Student: A tyrosine stands out among the strands of this site. The target is the protease inhibitor Inh from Terriglobia: MKTALTLFAITVLPAAAADISGSWKLDGHLENVQIHRVCTLQQTDHKLSGKCKNATDEVVLAGEVDGNNVVWKYEVTYDGSKLTLTFNGTLESATVKGSIETPGAKGDFTATKQ

The starting design is an 80-residue minibinder: SSILKAAIAMAVGASEEEKEELFEEVRRRLSESKMEEIIRALEEKEKEEKNEERRGLIQAEINFLNDVIRRAREEEEEEQ

Folding the sequences together gives this model.
């Protein structure tokens, strides 16, 4: 009877709810080209993983979180050629804002939690 | 550099309208023979590049220029 109530302590071992886990609307620019994707992110400790998709494809996201600093990368492909985009941002509330970089181009982004 | 930026735009999913603007800009500035010359130089550069990411960017530039040439040839054939 009272022992059933102590089961509260049990399992707090599921992965803790992460600050950035969830579904995010990614909007940005790389040079003059707009980038729009929906990203489903998972944070475990300092590690970030997930997937981002648009109307035509889906890419795998990986990165890290350190306090409010968030960094992630994903790869896009053009006729077999691969290009890595690096996102460096700061999390405030339900928004991540920052820069997009690849060798040869720079841009900005905003990710908004859905 | 402007070719690199155009290739990056293609890779990140430029719209069909954005693609047409990029193709037209390059065709205004470069003849087909000049584009072929640039492709040859990029192919040599790719052979010497050991960094995978930079090689991928060189390949993307090559693919973009080949795409411009292909479209230009198709348009010329349709006009005749």
């Amino acid at each position: 009877m009272k022992t059933a109530l102590t089961l509260f302590a049990i399992t707090v071992l599921p992965a803790a709810a992460a600050d950035i886990s969830g579904s995010w609307k990614l909007d940005g620019h790389l040079e003059n080209v707009q980038i729009h994707r929906v990203c489903t992110l998972q944070q475990t400790d300092h590690k970030l993983s997930g997937k981002c998709k648009n109307a035509t494809d889906e890419v795998v996201l990986a990165g890290e979180v350190d306090g409010n600093n968030v960094v992630w990368k994903y790869e896009v492909t053009y006729d077999g050629s691969k290009l890595t985009l690096t996102f460096n941002g700061t999390l405030e509330s339900a928004t991540v804002k920052g820069s997009i970089e690849t060798p040869g181009a720079k841009g900005d982004f905003t990710a908004t939690k859905q | 550099s402007s070719i690199l930026k155009a290739a990056i735009a293609m890779a990140v999913g430029a719209s069909e309208e954005e693609k047409e603007e990029l193709f037209e800009e390059v065709r205004r500035r470069l003849s087909e023979s000049k584009m072929e010359e640039i492709i040859r130089a990029l192919e040599e550069k790719e052979k010497e590049e050991k960094n995978e990411e930079r090689r991928g960017l060189i390949q993307a530039e090559i693919n973009f220029l080949n795409d411009v040439i292909r479209r230009a040839r198709e348009e010329e054939e349709e006009e005749q």

How do they meet?

Tutor: That tyrosine is target Tyr78, touched by binder Met10 in helix 1 and Asn63 and Phe64 in helix 4. Helix 1 also covers hydrophobic target residues, including Val33, Ile35 and Leu83. The structures, and every verdict on whether an edit to the binder strengthens, weakens or maintains binding, are computed rather than measured.

Student: What is the expected outcome of p.Glu53Gln, p.Arg54Trp, p.Ala60Met and p.Asp67Asn together?

Tutor: Improved binding is predicted, so this becomes the parent sequence, the base for further edits. Along helix 4, Gln53 keeps the contact with target Pro103, while Trp54 reaches target Pro103 and Gly104 where arginine had no steady partner. Ala60 only grazed the target, but Met60 lies against its Tyr78, Ser81, Lys82 and Leu83. Asn67 gains hydrogen bonds to target Tyr78 and Asp79, although binder Asn63 loses one to the Tyr78 backbone. No edit can be credited alone.

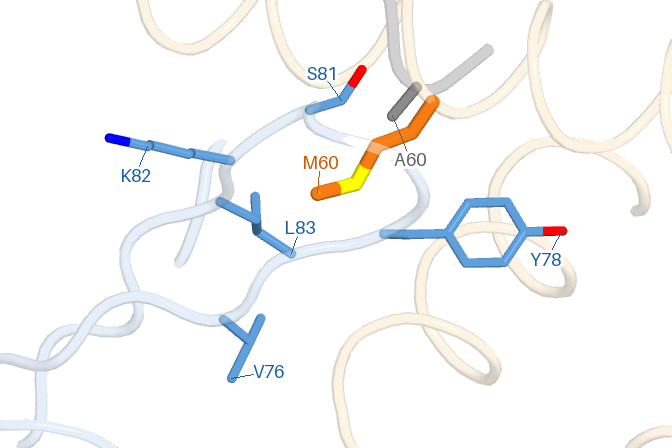
Here p.Ala60Met has the old side chain in gray and the new in orange, with target Val76, Tyr78, Ser81, Lys82 and Leu83 in blue. In every panel, a dashed line is a polar contact in that particular model; a bond that most other predictions lack is treated as absent in the text.

Student: Would the binder bind better or worse after p.Ala11Val?

Tutor: Far worse, by prediction. Ala11 in helix 1 sits against target Val76, and with valine the binder cannot be placed reliably. A side chain that branches next to the backbone may suit neither this tight spot nor the helix.

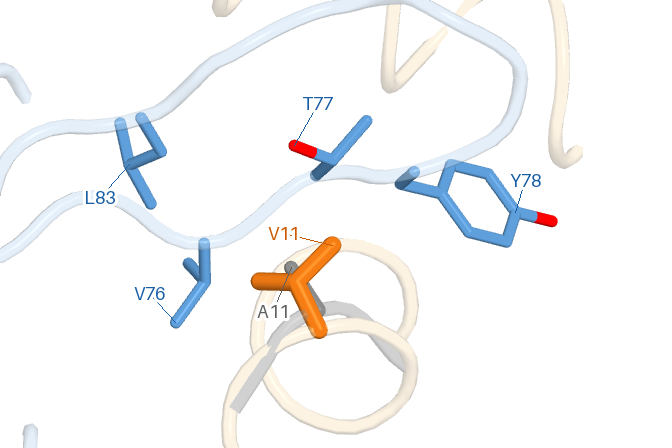
The edit p.Ala11Val is shown with target Val76, Thr77, Tyr78 and Leu83.

Student: Is the p.Met60Gly variant a weaker or stronger partner?

Tutor: Weaker, the model suggests. Glycine gives up methionine's broad contact and merely brushes target Tyr78, while binder Asn63 loses its hold on target Tyr78 and Ser81. The long side chain probably fills space and steadies its neighbors.

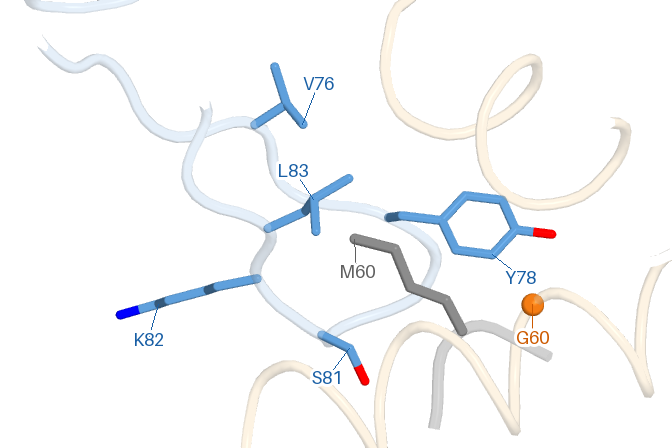
Target Tyr78, Ser81, Lys82 and Leu83 appear around p.Met60Gly.

Student: Is the p.Leu30Tyr variant predicted to bind less well than the parent sequence?

Tutor: No, better binding is predicted, and the edit is kept. This binder loop position has no steady target contact with either side chain. Binder Phe64 now settles against target Tyr78, so the effect may be indirect.

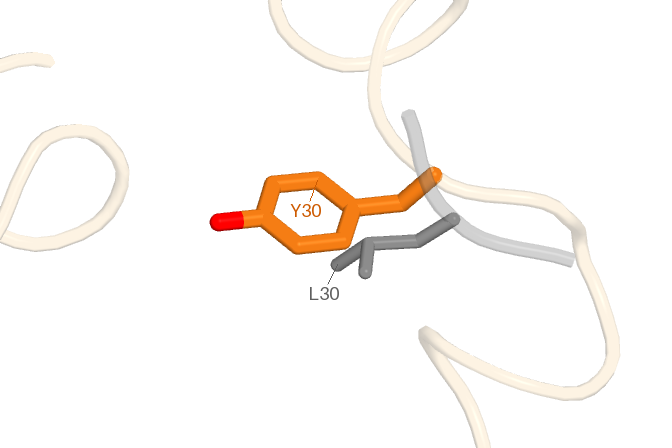
The binder's p.Leu30Tyr is shown with no target residue close enough to draw.

Student: What should we expect from p.Gln59Tyr?

Tutor: Probably diminished binding, by the model. Gln59 in helix 4 rests against target Ser81, which tyrosine hardly reaches. A flexible polar side chain may suit that small hydroxyl better than a rigid ring.

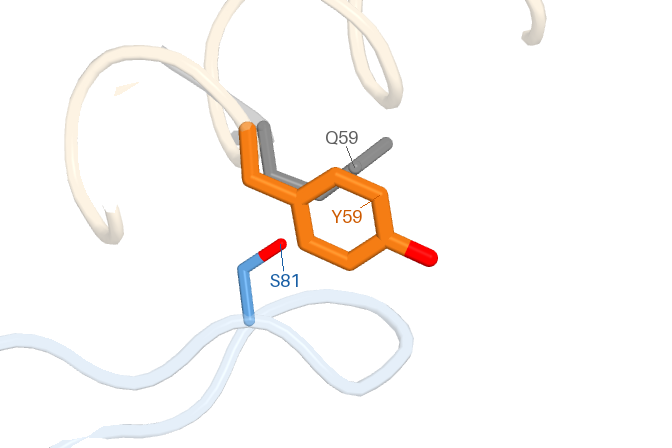
The edit p.Gln59Tyr appears beside target Ser81.

Student: Would binding be better or worse after p.Lys5Gln, p.Val12Ala, p.Glu18Asp and p.Gln59Leu?

Tutor: Much worse, as computed, with no trustworthy arrangement of the complex. Previously Lys5 met target Glu31, Val12 met target Ile35, Gln59 met target Ser81, and Glu18 in helix 2 skimmed target Gln34. This trial cannot apportion the blame.

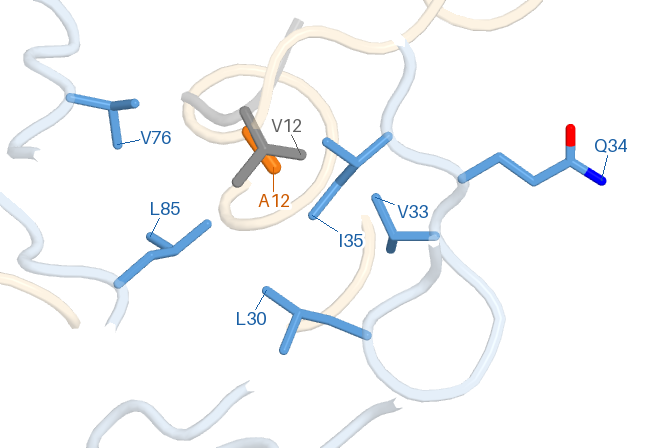
The edit p.Val12Ala is shown with target Val33, Gln34, Ile35 and Leu85.

Student: Does p.Phe64Trp make a weaker or stronger partner?

Tutor: Weaker, in the prediction. Either ring lies against target Tyr78, but with tryptophan, binder Asn63 loses its contact there. The larger ring may crowd its neighbor.

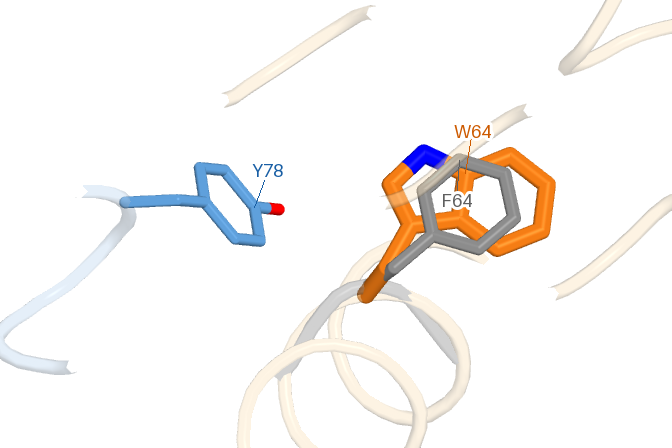
Target Tyr78 appears beside p.Phe64Trp.

Student: Is poorer binding expected with p.Met10Arg?

Tutor: Yes, far weaker binding is predicted. Met10 lay against target Tyr78, and the arginine variant finds no dependable position. Burying a charge in place of a nonpolar side chain is probably costly.

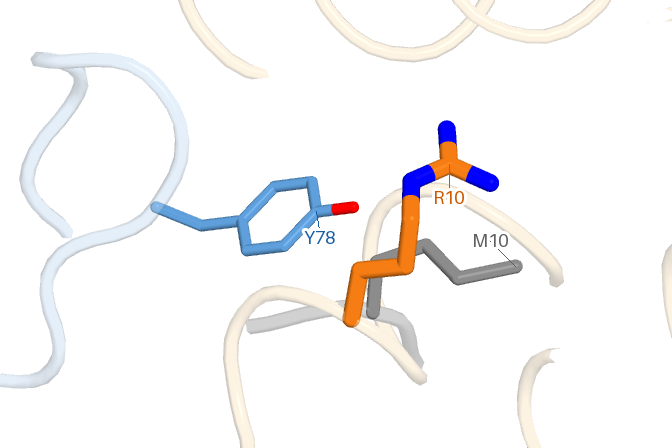
The edit p.Met10Arg is shown with target Tyr78.

Student: What is the expected outcome of p.Ile8Val?

Tutor: Binding is expected to diminish. Ile8 in helix 1 reaches the target's Leu30, whereas valine, one carbon smaller, scarcely does. That hydrophobic contact seems to need the extra length.

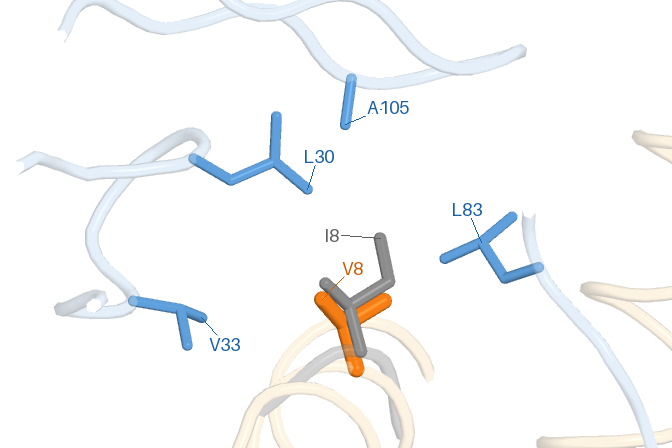
Target Leu30, Val33, Leu83 and Ala105 appear around p.Ile8Val.

Student: Would it bind better or worse after p.Ala9Arg, p.Val12Thr, p.Met60Val and p.Phe64Thr?

Tutor: Far worse, the prediction says, and no credible complex emerges. Ala9 and Val12 covered target Val33 and Ile35, while Met60 and Phe64 both met target Tyr78. Adding polarity to one helix and trimming the other plausibly undermines both patches.

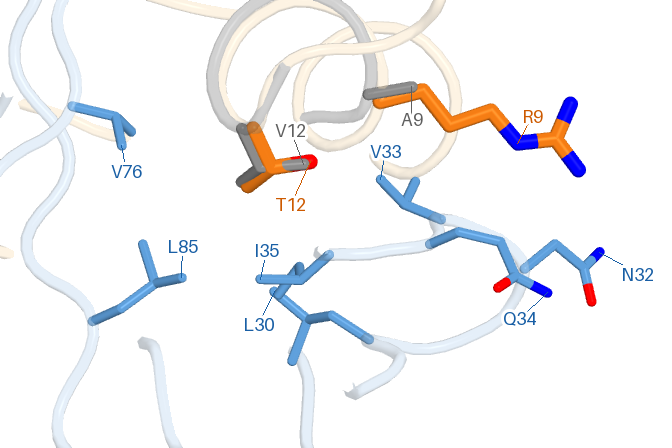
The edits p.Val12Thr and p.Ala9Arg are shown with target Val33, Gln34, Ile35 and Leu85.

Student: Is p.Asn63Leu a weaker or stronger partner?

Tutor: Weaker, as modelled. Leucine still touches target Tyr78 and Asp79, but cannot make asparagine's hydrogen bonds to the Asp79 backbone and to target Ser81. Similar size apparently cannot replace the amide.

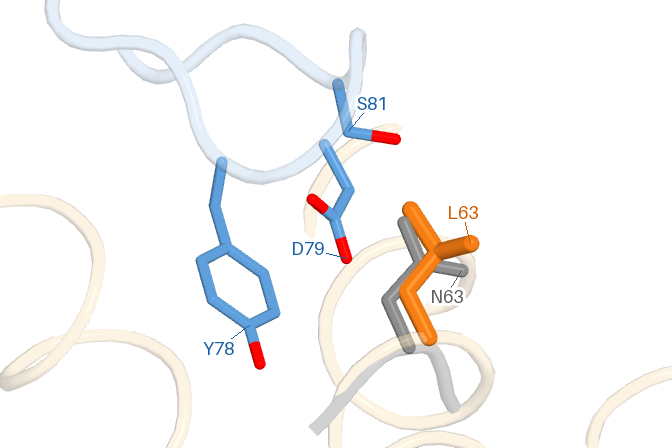
Target Tyr78, Asp79 and Ser81 appear around p.Asn63Leu.

Student: Is a variant with p.Ala9Arg, p.Glu16Asp, p.Trp54Ser and p.Asn67Ala expected to bind less well than the parent sequence?

Tutor: Yes, weaker binding is predicted. Arg9 still touches target Val33, and Asp16 in helix 2 gives up only a glancing contact with target Thr56. Ser54 loses target Pro103 and Gly104, and Ala67 loses the hydrogen bonds to target Tyr78 and Asp79. Those losses are plausible causes, though neither edit is isolated.

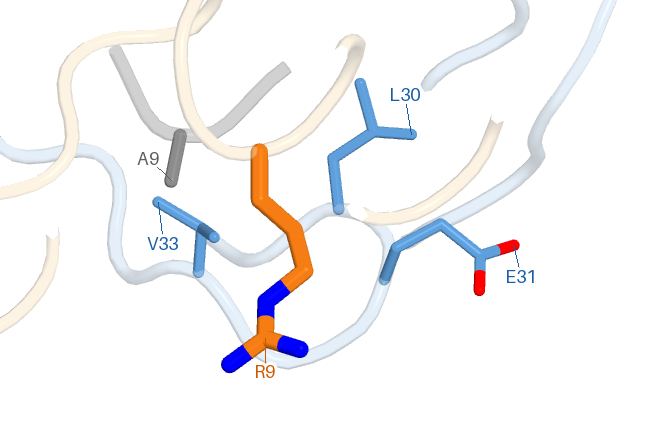
The edit p.Ala9Arg is shown with target Leu30, Glu31 and Val33.

Student: What is expected of p.Ala11Ile, p.Ala14Leu and p.Met60Gln?

Tutor: Greatly diminished predicted binding, with the binder's placement uncertain. Ala14, in a loop, had no steady target contact. Isoleucine may crowd target Val76, and glutamine is more polar than the methionine that covered target Tyr78, but their effects cannot be separated.

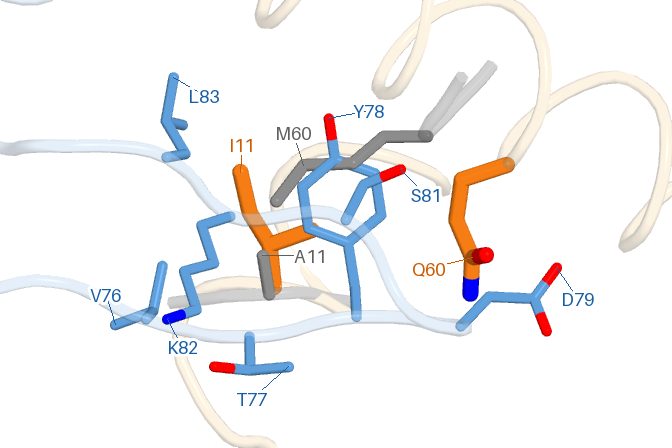
The edits p.Met60Gln and p.Ala11Ile appear with target Val76, Tyr78, Ser81 and Leu83.

Student: Would binding be better or worse after p.Val12Ala alone?

Tutor: Worse, by prediction. Alanine still touches target Ile35, but binder Ala11 loses target Val76, and gains such as a salt bridge from binder Lys5 to target Glu31 do not compensate. Valine's bulk may help seat helix 1.

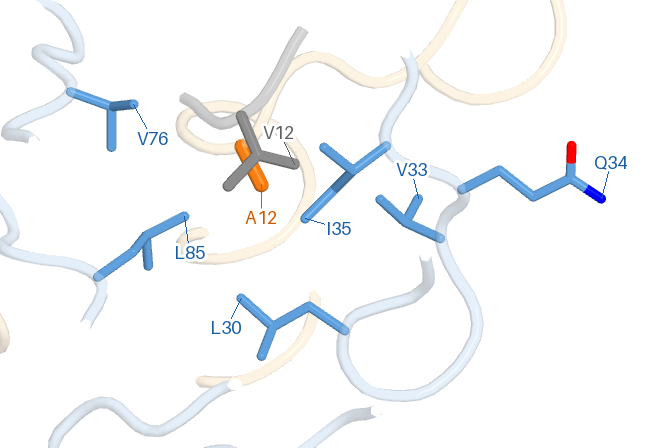
Target Val33, Ile35, Val76 and Leu85 appear around p.Val12Ala.

Student: Is the p.Ala9Val variant weaker or stronger?

Tutor: Weaker, it appears from the model. Both side chains touch target Val33 from helix 1, so the contacts do not explain the difference.

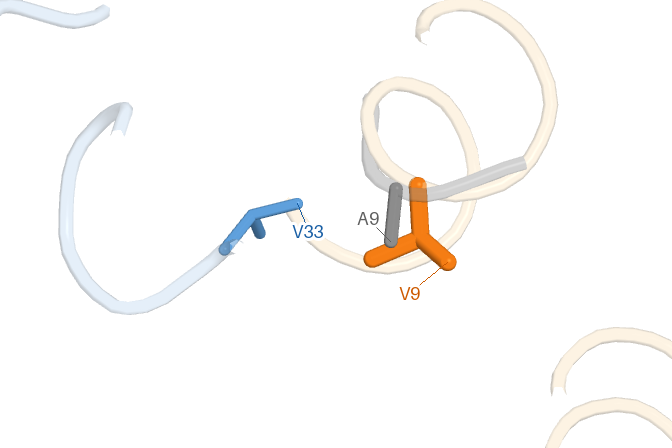
The edit p.Ala9Val is shown beside target Val33.

Student: Is weaker binding expected from p.Ala11Leu?

Tutor: Yes, a drop is predicted, though smaller than with valine. Leucine keeps target Val76 and adds target Tyr78, Ser81 and Leu83. However, binder Gln59, Met60 and Asn63 lose target Ser81, Lys82 and Tyr78, respectively. Extra bulk on helix 1 seems to displace helix 4.

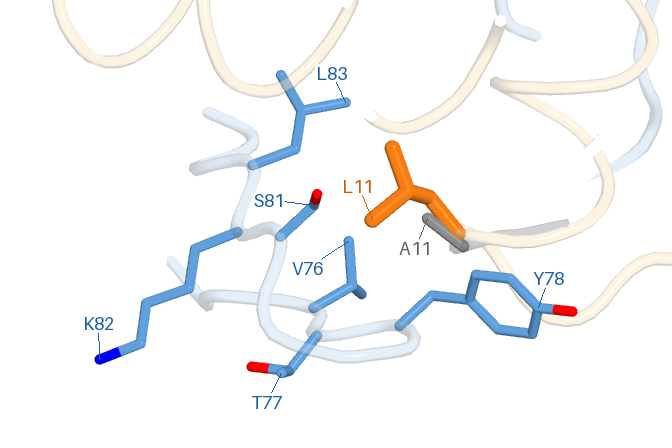
Target Val76, Tyr78, Ser81 and Leu83 appear around p.Ala11Leu.

Student: What is the expected outcome of p.Lys5Leu?

Tutor: Greatly improved predicted binding, and the edit joins the parent sequence. Lys5 in helix 1 lay against target Glu31; leucine keeps that contact and adds target Val33, although binder Asn63 loses its hydrogen bond to target Ser81. Nonpolar coverage seems worth more here than the salt bridge lysine made in the starting design.

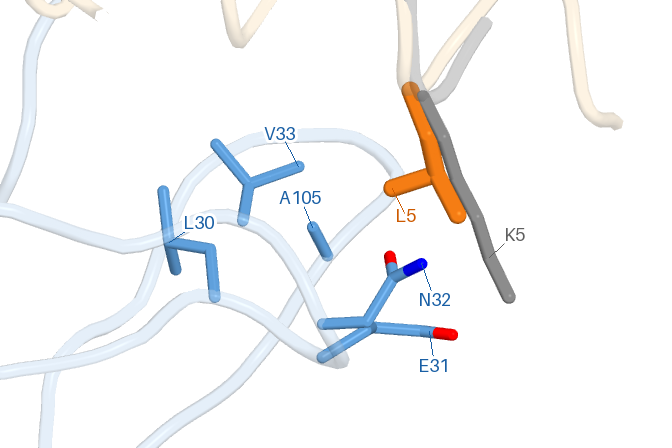
The edit p.Lys5Leu is shown with target Leu30, Glu31, Asn32 and Val33.

Student: Would it bind better or worse after p.Leu5Tyr, p.Met10Leu, p.Ala11Met and p.Leu57Met?

Tutor: Far worse, as computed, with no convincing docked structure. The original residues met the target at Glu31 and Val33, at Tyr78, at Val76, and at Leu83 and Pro103, respectively. Enlarging Ala11 is again a suspect, but any of these edits could contribute.

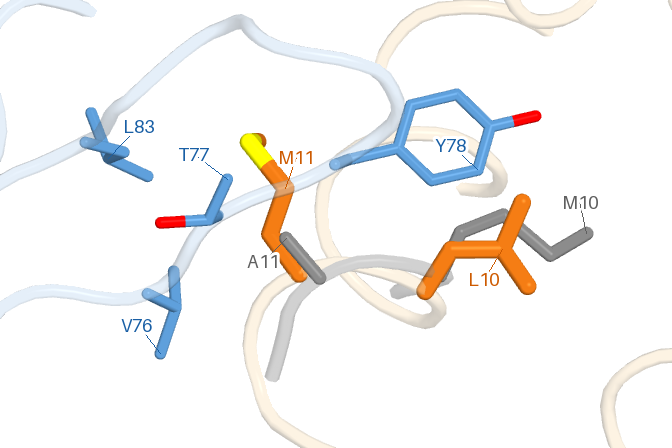
The edits p.Ala11Met and p.Met10Leu appear with target Val76, Thr77, Tyr78 and Leu83.

Student: Do p.Ser15Thr, p.Glu20Arg and p.Val68Ala make a weaker or stronger partner?

Tutor: Stronger, by prediction, and all are kept. They sit in a loop, helix 2 and helix 4, without lasting target contacts before or after. Binder Asn63 regains its hydrogen bond to target Ser81, while binder Phe64 leaves target Tyr78. The contacts offer no clear explanation.

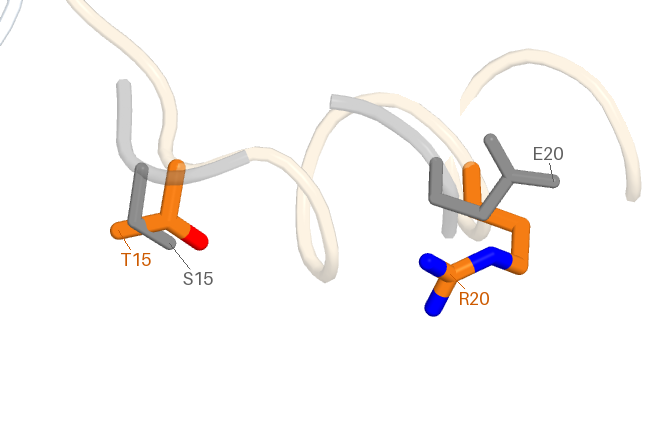
The edits p.Ser15Thr and p.Glu20Arg are shown with no target residue near enough to draw.

Student: Which design is best overall?

Tutor: That one, predicted to bind far better than the start, with a confidently modelled interface: SSILLAAIAMAVGATEEEKRELFEEVRRRYSESKMEEIIRALEEKEKEEKNEQWRGLIQMEINFLNNAIRRAREEEEEEQ

It carries p.Lys5Leu, p.Ser15Thr, p.Glu20Arg, p.Leu30Tyr, p.Glu53Gln, p.Arg54Trp, p.Ala60Met, p.Asp67Asn and p.Val68Ala.

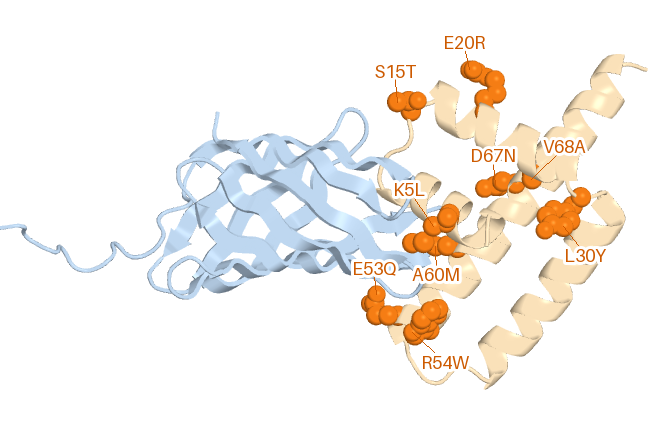
The whole final complex shows the target in pale blue and the binder in pale orange, with side chains that differ from the start as orange spheres.

Student: So what does this target want from a binder?

Tutor: The predictions favor a closely fitted nonpolar face on helix 1: Leu5 and a small Ala9 at target Val33, Val12 at target Ile35, Met10 at target Tyr78, a small Ala11 at target Val76, and isoleucine over valine at position 8.

On helix 4, they favor a long Met60 across the target stretch from Thr77 to Leu83, surrounded by amides: Gln59 against target Ser81, Asn63 hydrogen bonding to target Asp79 and Ser81, and Asn67 to target Tyr78. Binder Gln53, Trp54 and Leu57 cover target Pro103, with Gln53 also hydrogen bonding to target Thr84, though these and Asn67 are never edited singly.

They disfavor enlarging binder positions 9, 11 or 64, shrinking 8, 12 or 60, putting arginine at 10, and trading the amides at 59 or 63 for tyrosine or leucine, respectively.